Scientist: The target is the bacterial hydrogenase maturation peptidase HycI: MLDILKPDQQGITLIITVGNTLRQDDGVAPLIAEQLLSTKSEILNNLKILNVNDKPENAIDEAVKIKPAKTVIIDAADFGGRVGETRIIPHDQIPETTLSTHTFPLAIIAKMIEQDTGSPVYFLGIQPGKMGWGEGLSPEVEKTADQIIKSLRKKSKPNLDKNS

The starting minibinder is: MRRLTAAEKQARRRALREEIIAQYFAIHRRIMGNKSLSKRERRRLLKQAERELIAMYRRESAEIDRR

A model of the two together, with the target as the first chain:
Amino acid sequence: MLDILKPDQQGITLIITVGNTLRQDDGVAPLIAEQLLSTKSEILNNLKILNVNDKPENAIDEAVKIKPAKTVIIDAADFGGRVGETRIIPHDQIPETTLSTHTFPLAIIAKMIEQDTGSPVYFLGIQPGKMGWGEGLSPEVEKTADQIIKSLRKKSKPNLDKNS
Amino acid sequence: MRRLTAAEKQARRRALREEIIAQYFAIHRRIMGNKSLSKRERRRLLKQAERELIAMYRRESAEIDRR
Repeated sequence: MLDILKPDQQGITLIITVGNTLRQDDGVAPLIAEQLLSTKSEILNNLKILNVNDKPENAIDEAVKIKPAKTVIIDAADFGGRVGETRIIPHDQIPETTLSTHTFPLAIIAKMIEQDTGSPVYFLGIQPGKMGWGEGLSPEVEKTADQIIKSLRKKSKPNLDKNS
Repeated sequence: MRRLTAAEKQARRRALREEIIAQYFAIHRRIMGNKSLSKRERRRLLKQAERELIAMYRRESAEIDRR
């Protein structure tokens, strides 16, 4: 599942995060981006993170500049899973499962990105638990966010000073 | 000389995107609000609308680029 997020040696993987941090679990994807883009994070080579919050139409010009080999949109999505579950959502199910209809229809924006970059766009949904007004993630969604963040950071290097 | 600057092309592309997105949103709202449609019918109609709007997006984007 999370392997779709990892870059390969053939090109850039662009991750676009969509959501609203003022709406509890709807903030999961932007919070992932905030953690990865902090000055303390070392993310994998050939990985680019673009946080667009609740305005995914803003991603299109930047995606064209990046010319990624693939793009993954991360968003909270109700696909009937367990809270915190992740799923790659097929394009034909996006209108029924994503919460983008309260912000913008992600399906057409994803198609515009595919058209303009010539590369595939994937949707990674995170099943929300709570979506009311307020900041903060449910425990299950926070655990999933932490797992995604860990998978996209470089591993800690061995402590060479102690070994040399 | 009838050529557009890079900034003018970008502005026209953004306007085109906004128009296409607005059309898709209106279609999506209409289809999802129609209680007489089955889940399968909604999916088919939305997929058809996506194809038609993306084809228009492709044609109009190419026209902007040629100017």

Every structure and binding outcome here is a computed prediction, not a measurement.

What does the change Y57F do to the binder?

Colleague: Y57, in the binder's second helix, lies against target M112, Q115 and D116 and hydrogen-bonds to D116. The variant is predicted to bind more tightly and becomes the incumbent, the design that further changes build on. The pose shifts, and F57 rests on target K111, M112 and Q115. Losing the hydroxyl may free the ring to settle on the nonpolar parts of those side chains.

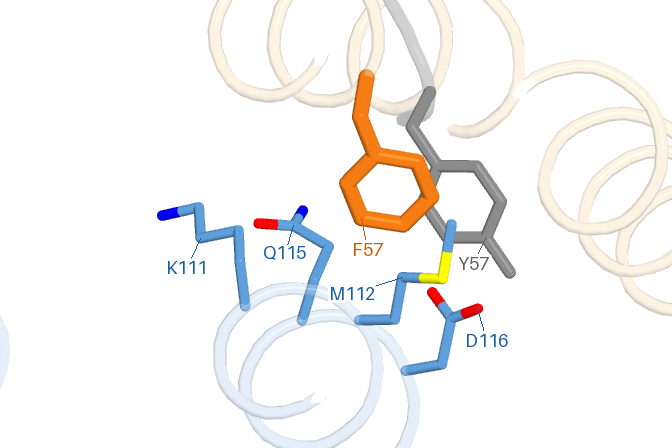
Y57F beside target K111, M112, Q115 and D116, with the old side chain gray, the new one orange and target residues blue. Throughout, dashed lines are the polar contacts of just the one model drawn; the text follows the consensus of the predictions, so the two can differ.

Scientist: What about R58K, next door?

Colleague: Binder R58 leans on target K111, bringing two positive charges close. Predicted binding is about the same, so the incumbent stays. Lysine keeps both the contact and the like charge, which probably explains the tie.

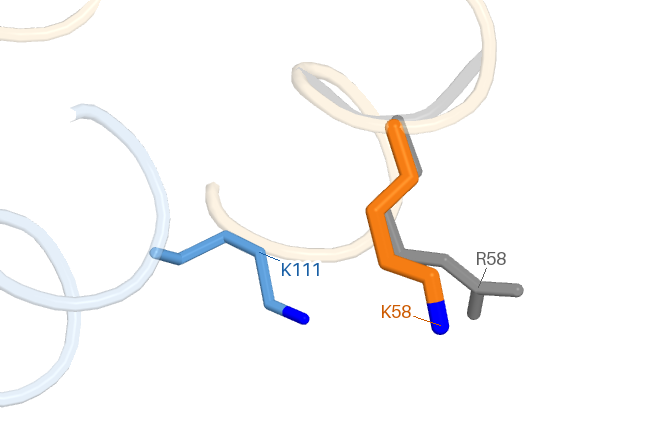
R58K beside target K111.

Scientist: How do R13K, K47R, I54T and D65L fare together?

Colleague: Binder R13 touches target D116, K47 meets target E96, I54 covers target A107 and I108, and D65 grazes target Q115. This variant is predicted to bind far more weakly and is dropped. R47 keeps its contact, but K13 and T54 hardly reach the target and L65 has no stable partner. A small polar threonine may cover the hydrophobic patch poorly, though no single change can be blamed.

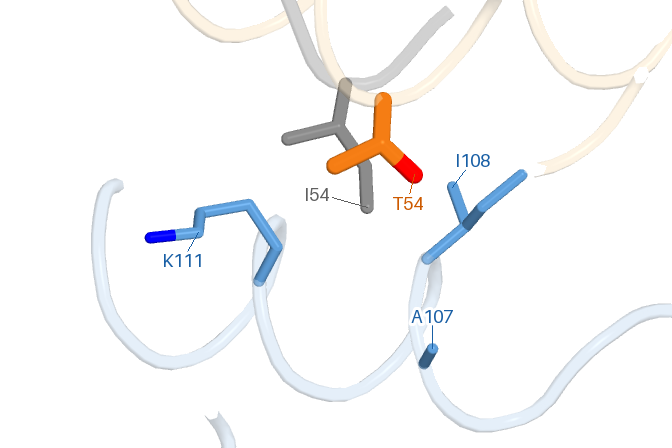
I54T near target A107, I108 and K111.

Scientist: And R17K, in the first helix?

Colleague: Binder R17 lies across target I60 and M112 and forms salt bridges with D61 and D116. With lysine, the design is predicted to bind far more weakly, so arginine stays. The packing survives, but both salt bridges vanish. Positive charge alone seems insufficient: arginine's longer reach and broad guanidinium group probably let it span both acids.

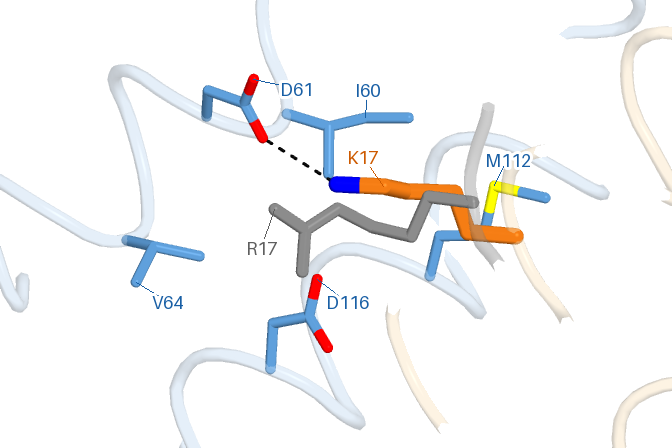
R17K among target I60, D61, V64, M112 and D116.

Scientist: What happens with I20K, F25A, E50D and R58S?

Colleague: Binder I20 contacts target M112, and F25 target E57, T103 and F104. Binder E50 rests on target P105, A107 and I108, and R58 on target K111. The combination is predicted to bind much more weakly and is set aside. A25 loses its contacts, D50 keeps only target P105, and K20 and S58 just brush their partners. The cost plausibly comes from thinner packing along both helices.

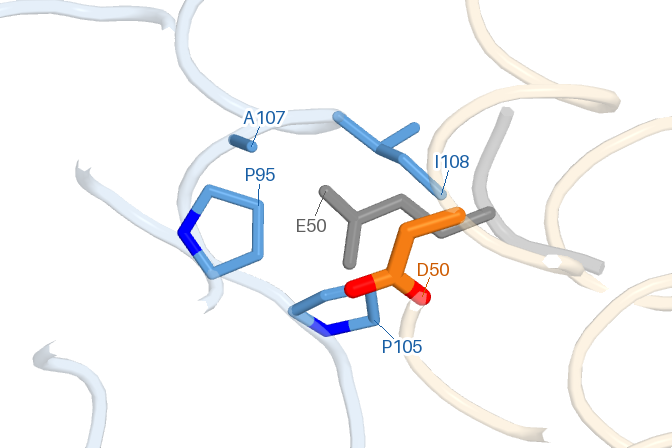
E50D near target P95, P105, A107 and I108.

Scientist: What does K47I do?

Colleague: Binder K47, in the second helix, sits against target E96. The variant is predicted to bind more tightly and takes over as incumbent. Isoleucine rests on target P95, whose nonpolar ring likely suits it. The target's nearby loop also gains partners: binder H28 and R43 hydrogen-bond to the backbone of T101 and T98 respectively, and binder L46 touches T101.

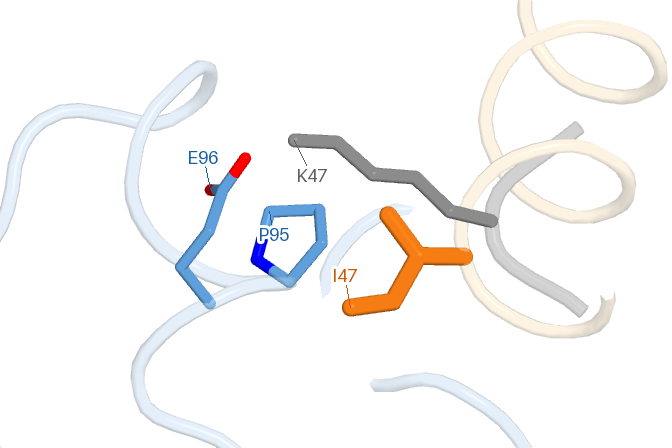
K47I beside target P95 and E96.

Scientist: How about R51Y?

Colleague: Binder R51 hydrogen-bonds to the backbone of target D92 and forms a salt bridge with E96. Predicted binding is essentially unchanged, and the incumbent stands. Tyrosine keeps the backbone bond and trades the salt bridge for contact with target P95, apparently an even exchange.

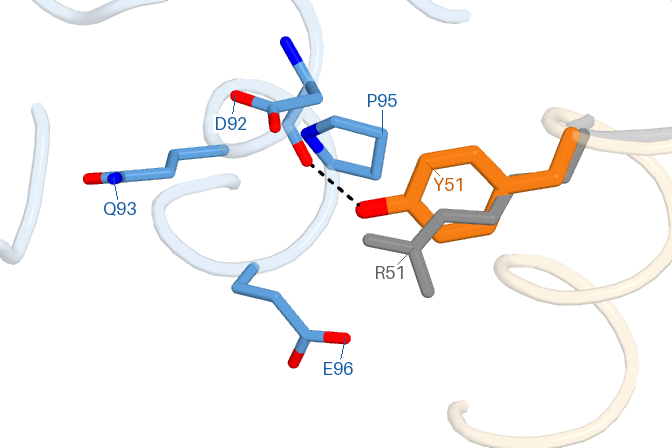
R51Y near target D92, Q93, P95 and E96.

Scientist: And I20L?

Colleague: Binder I20 presses on target M112 from the first helix. The leucine variant is predicted to bind far more weakly and is discarded. L20 scarcely reaches the methionine, and binder H28, R43 and L46 lose their new loop contacts. The two side chains are equal in size, so the position of the branch probably matters for seating the binder.

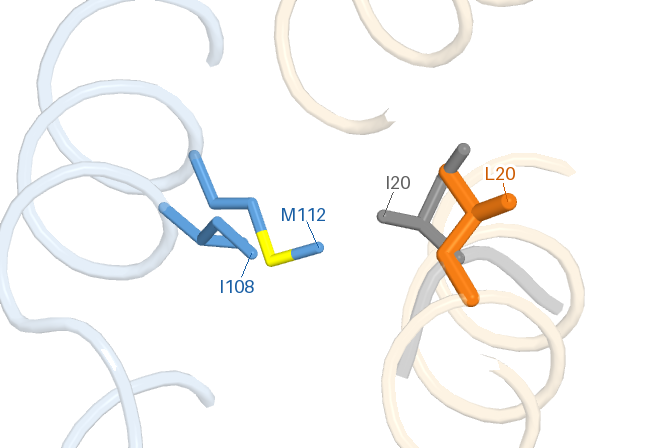
I20L beside target I108 and M112.

Scientist: What comes of M32V?

Colleague: Binder M32, also in the first helix, only skims target T101 and H102. This variant is predicted to bind more weakly, so methionine remains. Valine makes no lasting contact, and the same loop contacts from binder H28, R43 and L46 disappear. The long, flexible methionine may help position that loop despite its light touch.

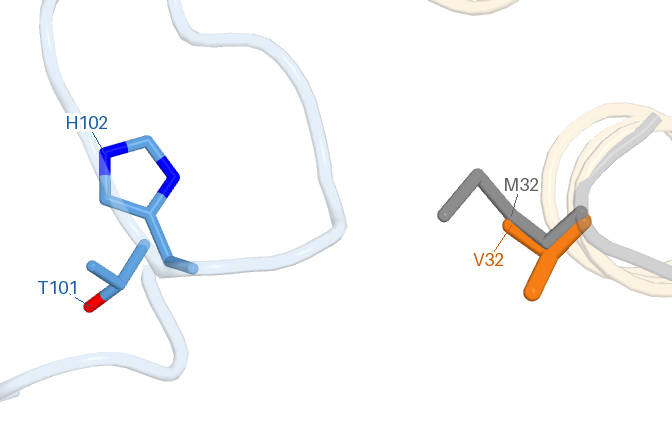
M32V near target T101 and H102.

Scientist: What does R58L do?

Colleague: Binder R58 still sits against the like-charged target K111. The variant is predicted to bind about as tightly as the incumbent and is not kept. Leucine only grazes target K111 and Q115, so any relief from repulsion may be offset by poorer packing.

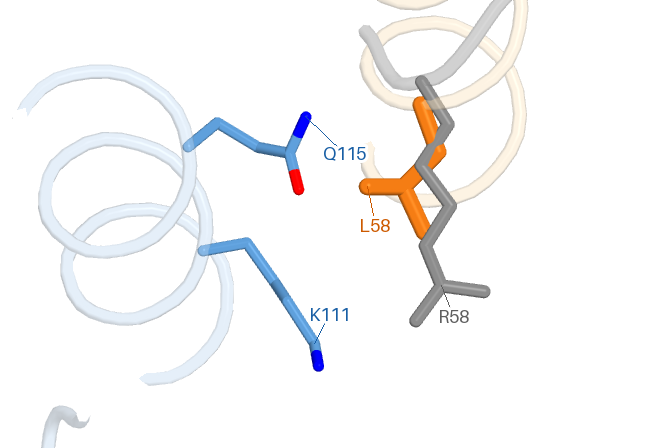
R58L near target K111 and Q115.

Scientist: Suppose R17V, R43H, R51N and I54L come together?

Colleague: Binder R17 bridges target D61 and D116, and R43 bonds to the backbone of target E96 and T98. Binder R51 holds target D92 and E96, while I54 covers target A107 and I108. The variant is predicted to bind far more weakly and is dropped. It has no reliable modelled placement, so new contacts cannot be described. Removing several polar anchors at once is a likely cause.

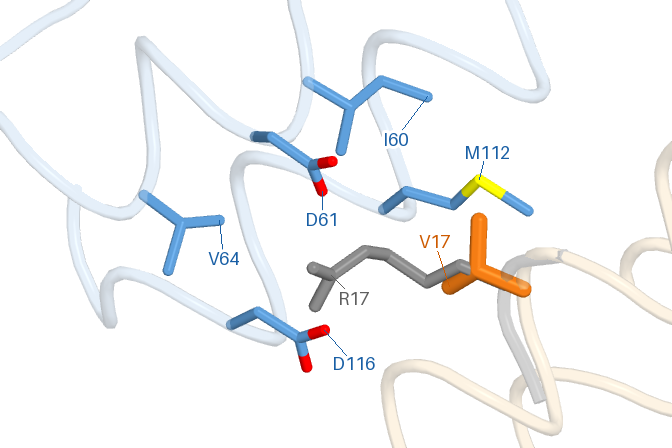
R17V, laid onto the earlier design's pose, with target I60, D61, V64, M112 and D116.

Scientist: What about R14V, R43E, E50N and R58I?

Colleague: Binder R14 forms a salt bridge with target D61, R43 bonds to the target backbone, and R58 touches target K111. Binder E50 lies among target P95, P105, A107 and I108, bonding to the backbone of A107. This set is predicted to bind much more weakly, leaving the incumbent in place. V14 loses the bridge, and E43 merely touches target L99. N50 bonds to the backbone of target E96 but packs less, while I58 still meets target K111. Removing arginines and adding an acid near an acidic surface may hurt, but the effects cannot be separated.

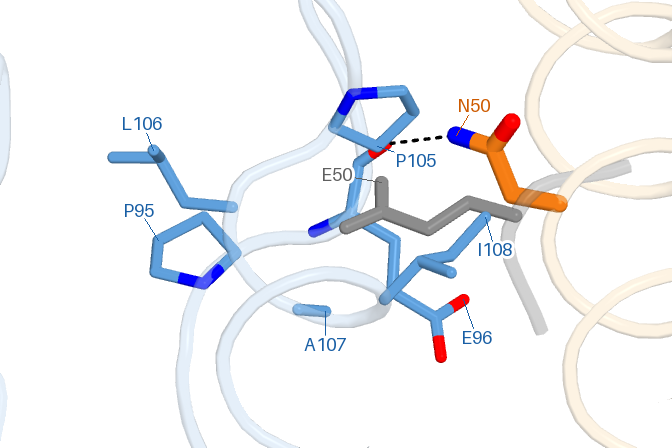
E50N among target P95, E96, P105, A107 and I108.

Scientist: And E50T, R51Y, R58L and E60G?

Colleague: Binder E50 occupies that same nonpolar patch, R51 holds target D92 and E96, R58 meets target K111, and E60 has no stable target partner. The variant is predicted to bind more tightly, and all four changes enter the incumbent. T50 nestles against target P95, P105 and I108. Y51 rests on target P95 and E96, hydrogen-bonding to E96 and the D92 backbone. L58 touches target K111, G60 remains out of contact, and binder S61 gains a hydrogen bond to target Q115. Uncharged threonine may suit the patch better than glutamate. However, R51Y and R58L were each neutral alone, so the gain could come from E50T, E60G or the combination.

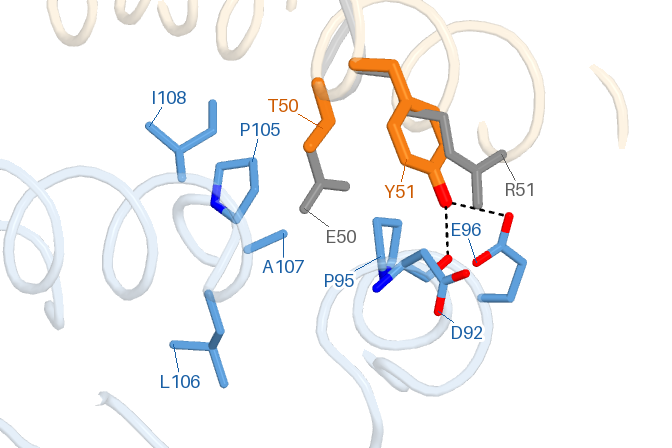
E50T and R51Y with target D92, P95, E96, P105, A107 and I108.

Scientist: What does F25V do?

Colleague: Binder F25 lies against target E57 and F104. Predicted binding hardly moves, and the incumbent keeps phenylalanine. Valine has no persistent target contact, which suggests that the ring contributes little in this design.

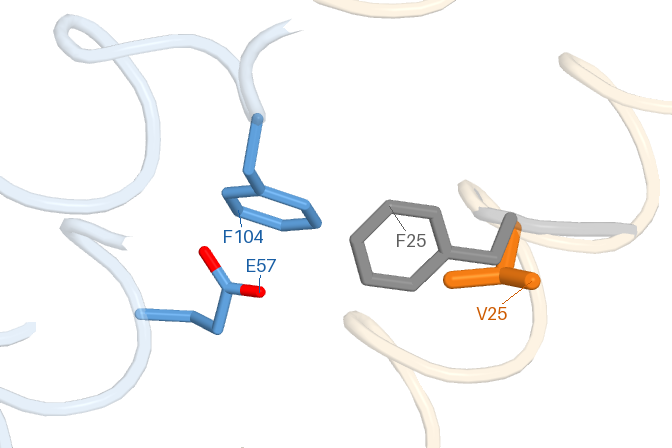
F25V near target E57 and F104.

Scientist: How do Y24F, R43N, F57Q and L58A fare?

Colleague: Binder Y24 rests on target F104 and P105, and R43 bonds to the backbone of target E96 and T98. Binder F57 covers target K111, M112 and Q115, with L58 also on target K111. The variant is predicted to bind far more weakly and is rejected. F24 keeps its partners and adds target T103, but N43 loses the backbone bonds. Q57 touches target M112 and bonds to Q115 while giving up K111, and A58 hardly makes contact. The losses along the second helix are plausible causes, though none is isolated.

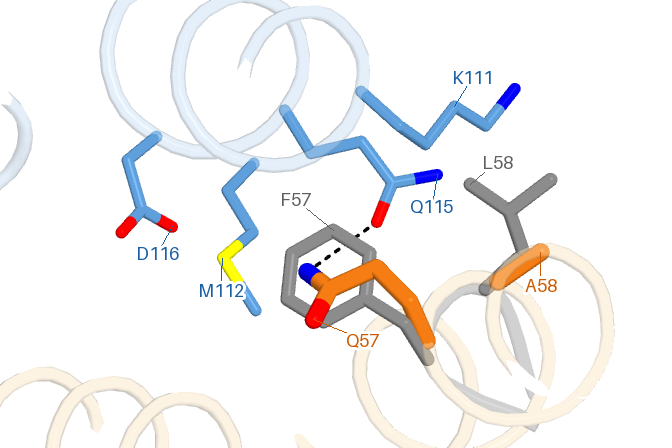
F57Q and L58A beside target K111, M112, Q115 and D116.

Scientist: What about L53P?

Colleague: Binder L53, in the middle of the second helix, contacts target I108. With proline, the design is predicted to bind much more weakly, so leucine stays. P53 still touches target I108, but binder Y51 and S61 lose their hydrogen bonds to target D92 and Q115. Proline lacks a backbone amide hydrogen and probably distorts the helix, disturbing contacts on either side.

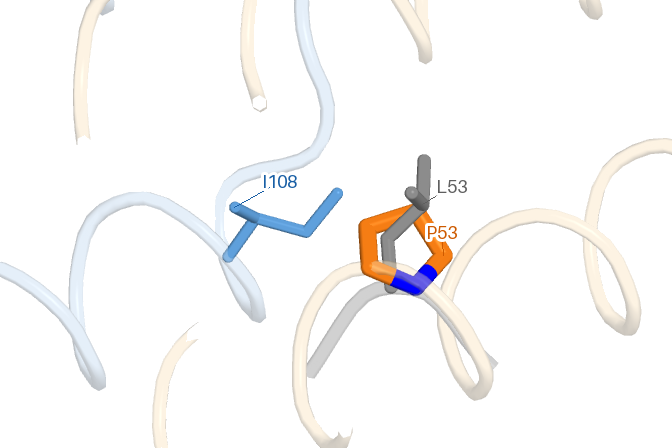
L53P beside target I108.

Scientist: And Y51F?

Colleague: Binder Y51 lies on target P95 and E96, with hydrogen bonds to E96 and the D92 backbone. The variant is predicted to bind about equally well, and the incumbent is retained. Phenylalanine keeps only the contact with target P95. The hydroxyl's bonds seem to add little overall, perhaps because water can satisfy the same groups.

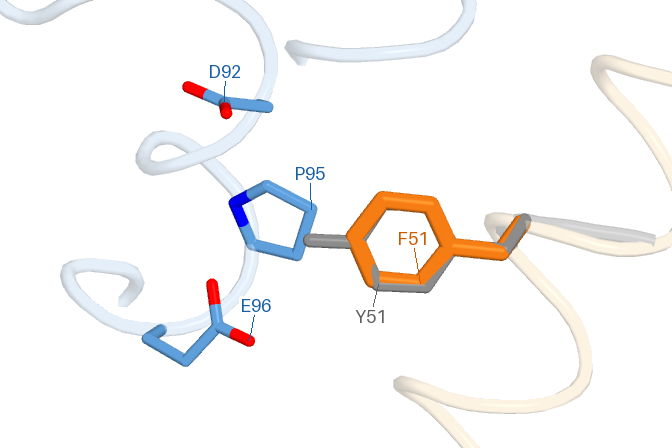
Y51F near target D92, P95 and E96.

Scientist: Which design is best overall?

Colleague: The incumbent carrying K47I, E50T, R51Y, Y57F, R58L and E60G, which is predicted to bind far more tightly than the start, with a confidently modelled interface. Its sequence is: MRRLTAAEKQARRRALREEIIAQYFAIHRRIMGNKSLSKRERRRLLIQATYELIAMFLRGSAEIDRR

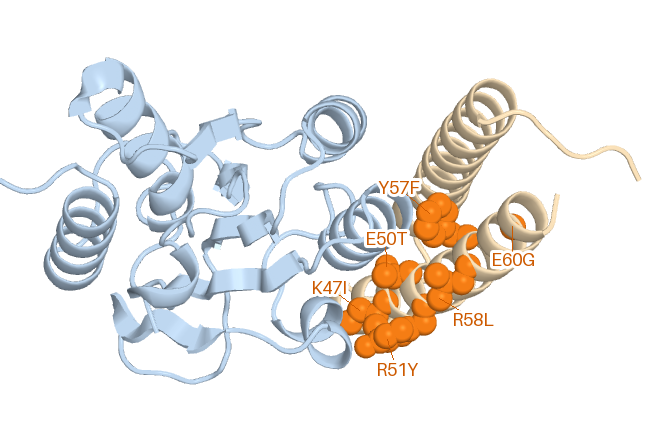
The whole final complex, with the target pale blue, the binder pale orange and side chains that differ from the start as orange spheres.

Scientist: So what does this target want from a binder?

Colleague: The predictions favor a nonpolar core bordered by polar anchors. On the binder's first helix, they favor arginine at 17 to span target D61 and D116, isoleucine at 20 against target M112, and methionine at 32 near the target's T101 loop. On the second, they favor isoleucine at 47 on target P95 and phenylalanine at 57 over target K111, M112 and Q115.

Binder R43 for backbone hydrogen bonds, and T50 and I54 around target I108, also look useful, although that evidence comes only from combined changes. Binder positions 25, 51 and 58 tolerate the single changes tried.

The predictions argue against proline within the second helix, against stripping several anchors or packing residues at once, and against assuming that a similar residue will do: lysine at 17 and leucine at 20 each carry a large predicted cost.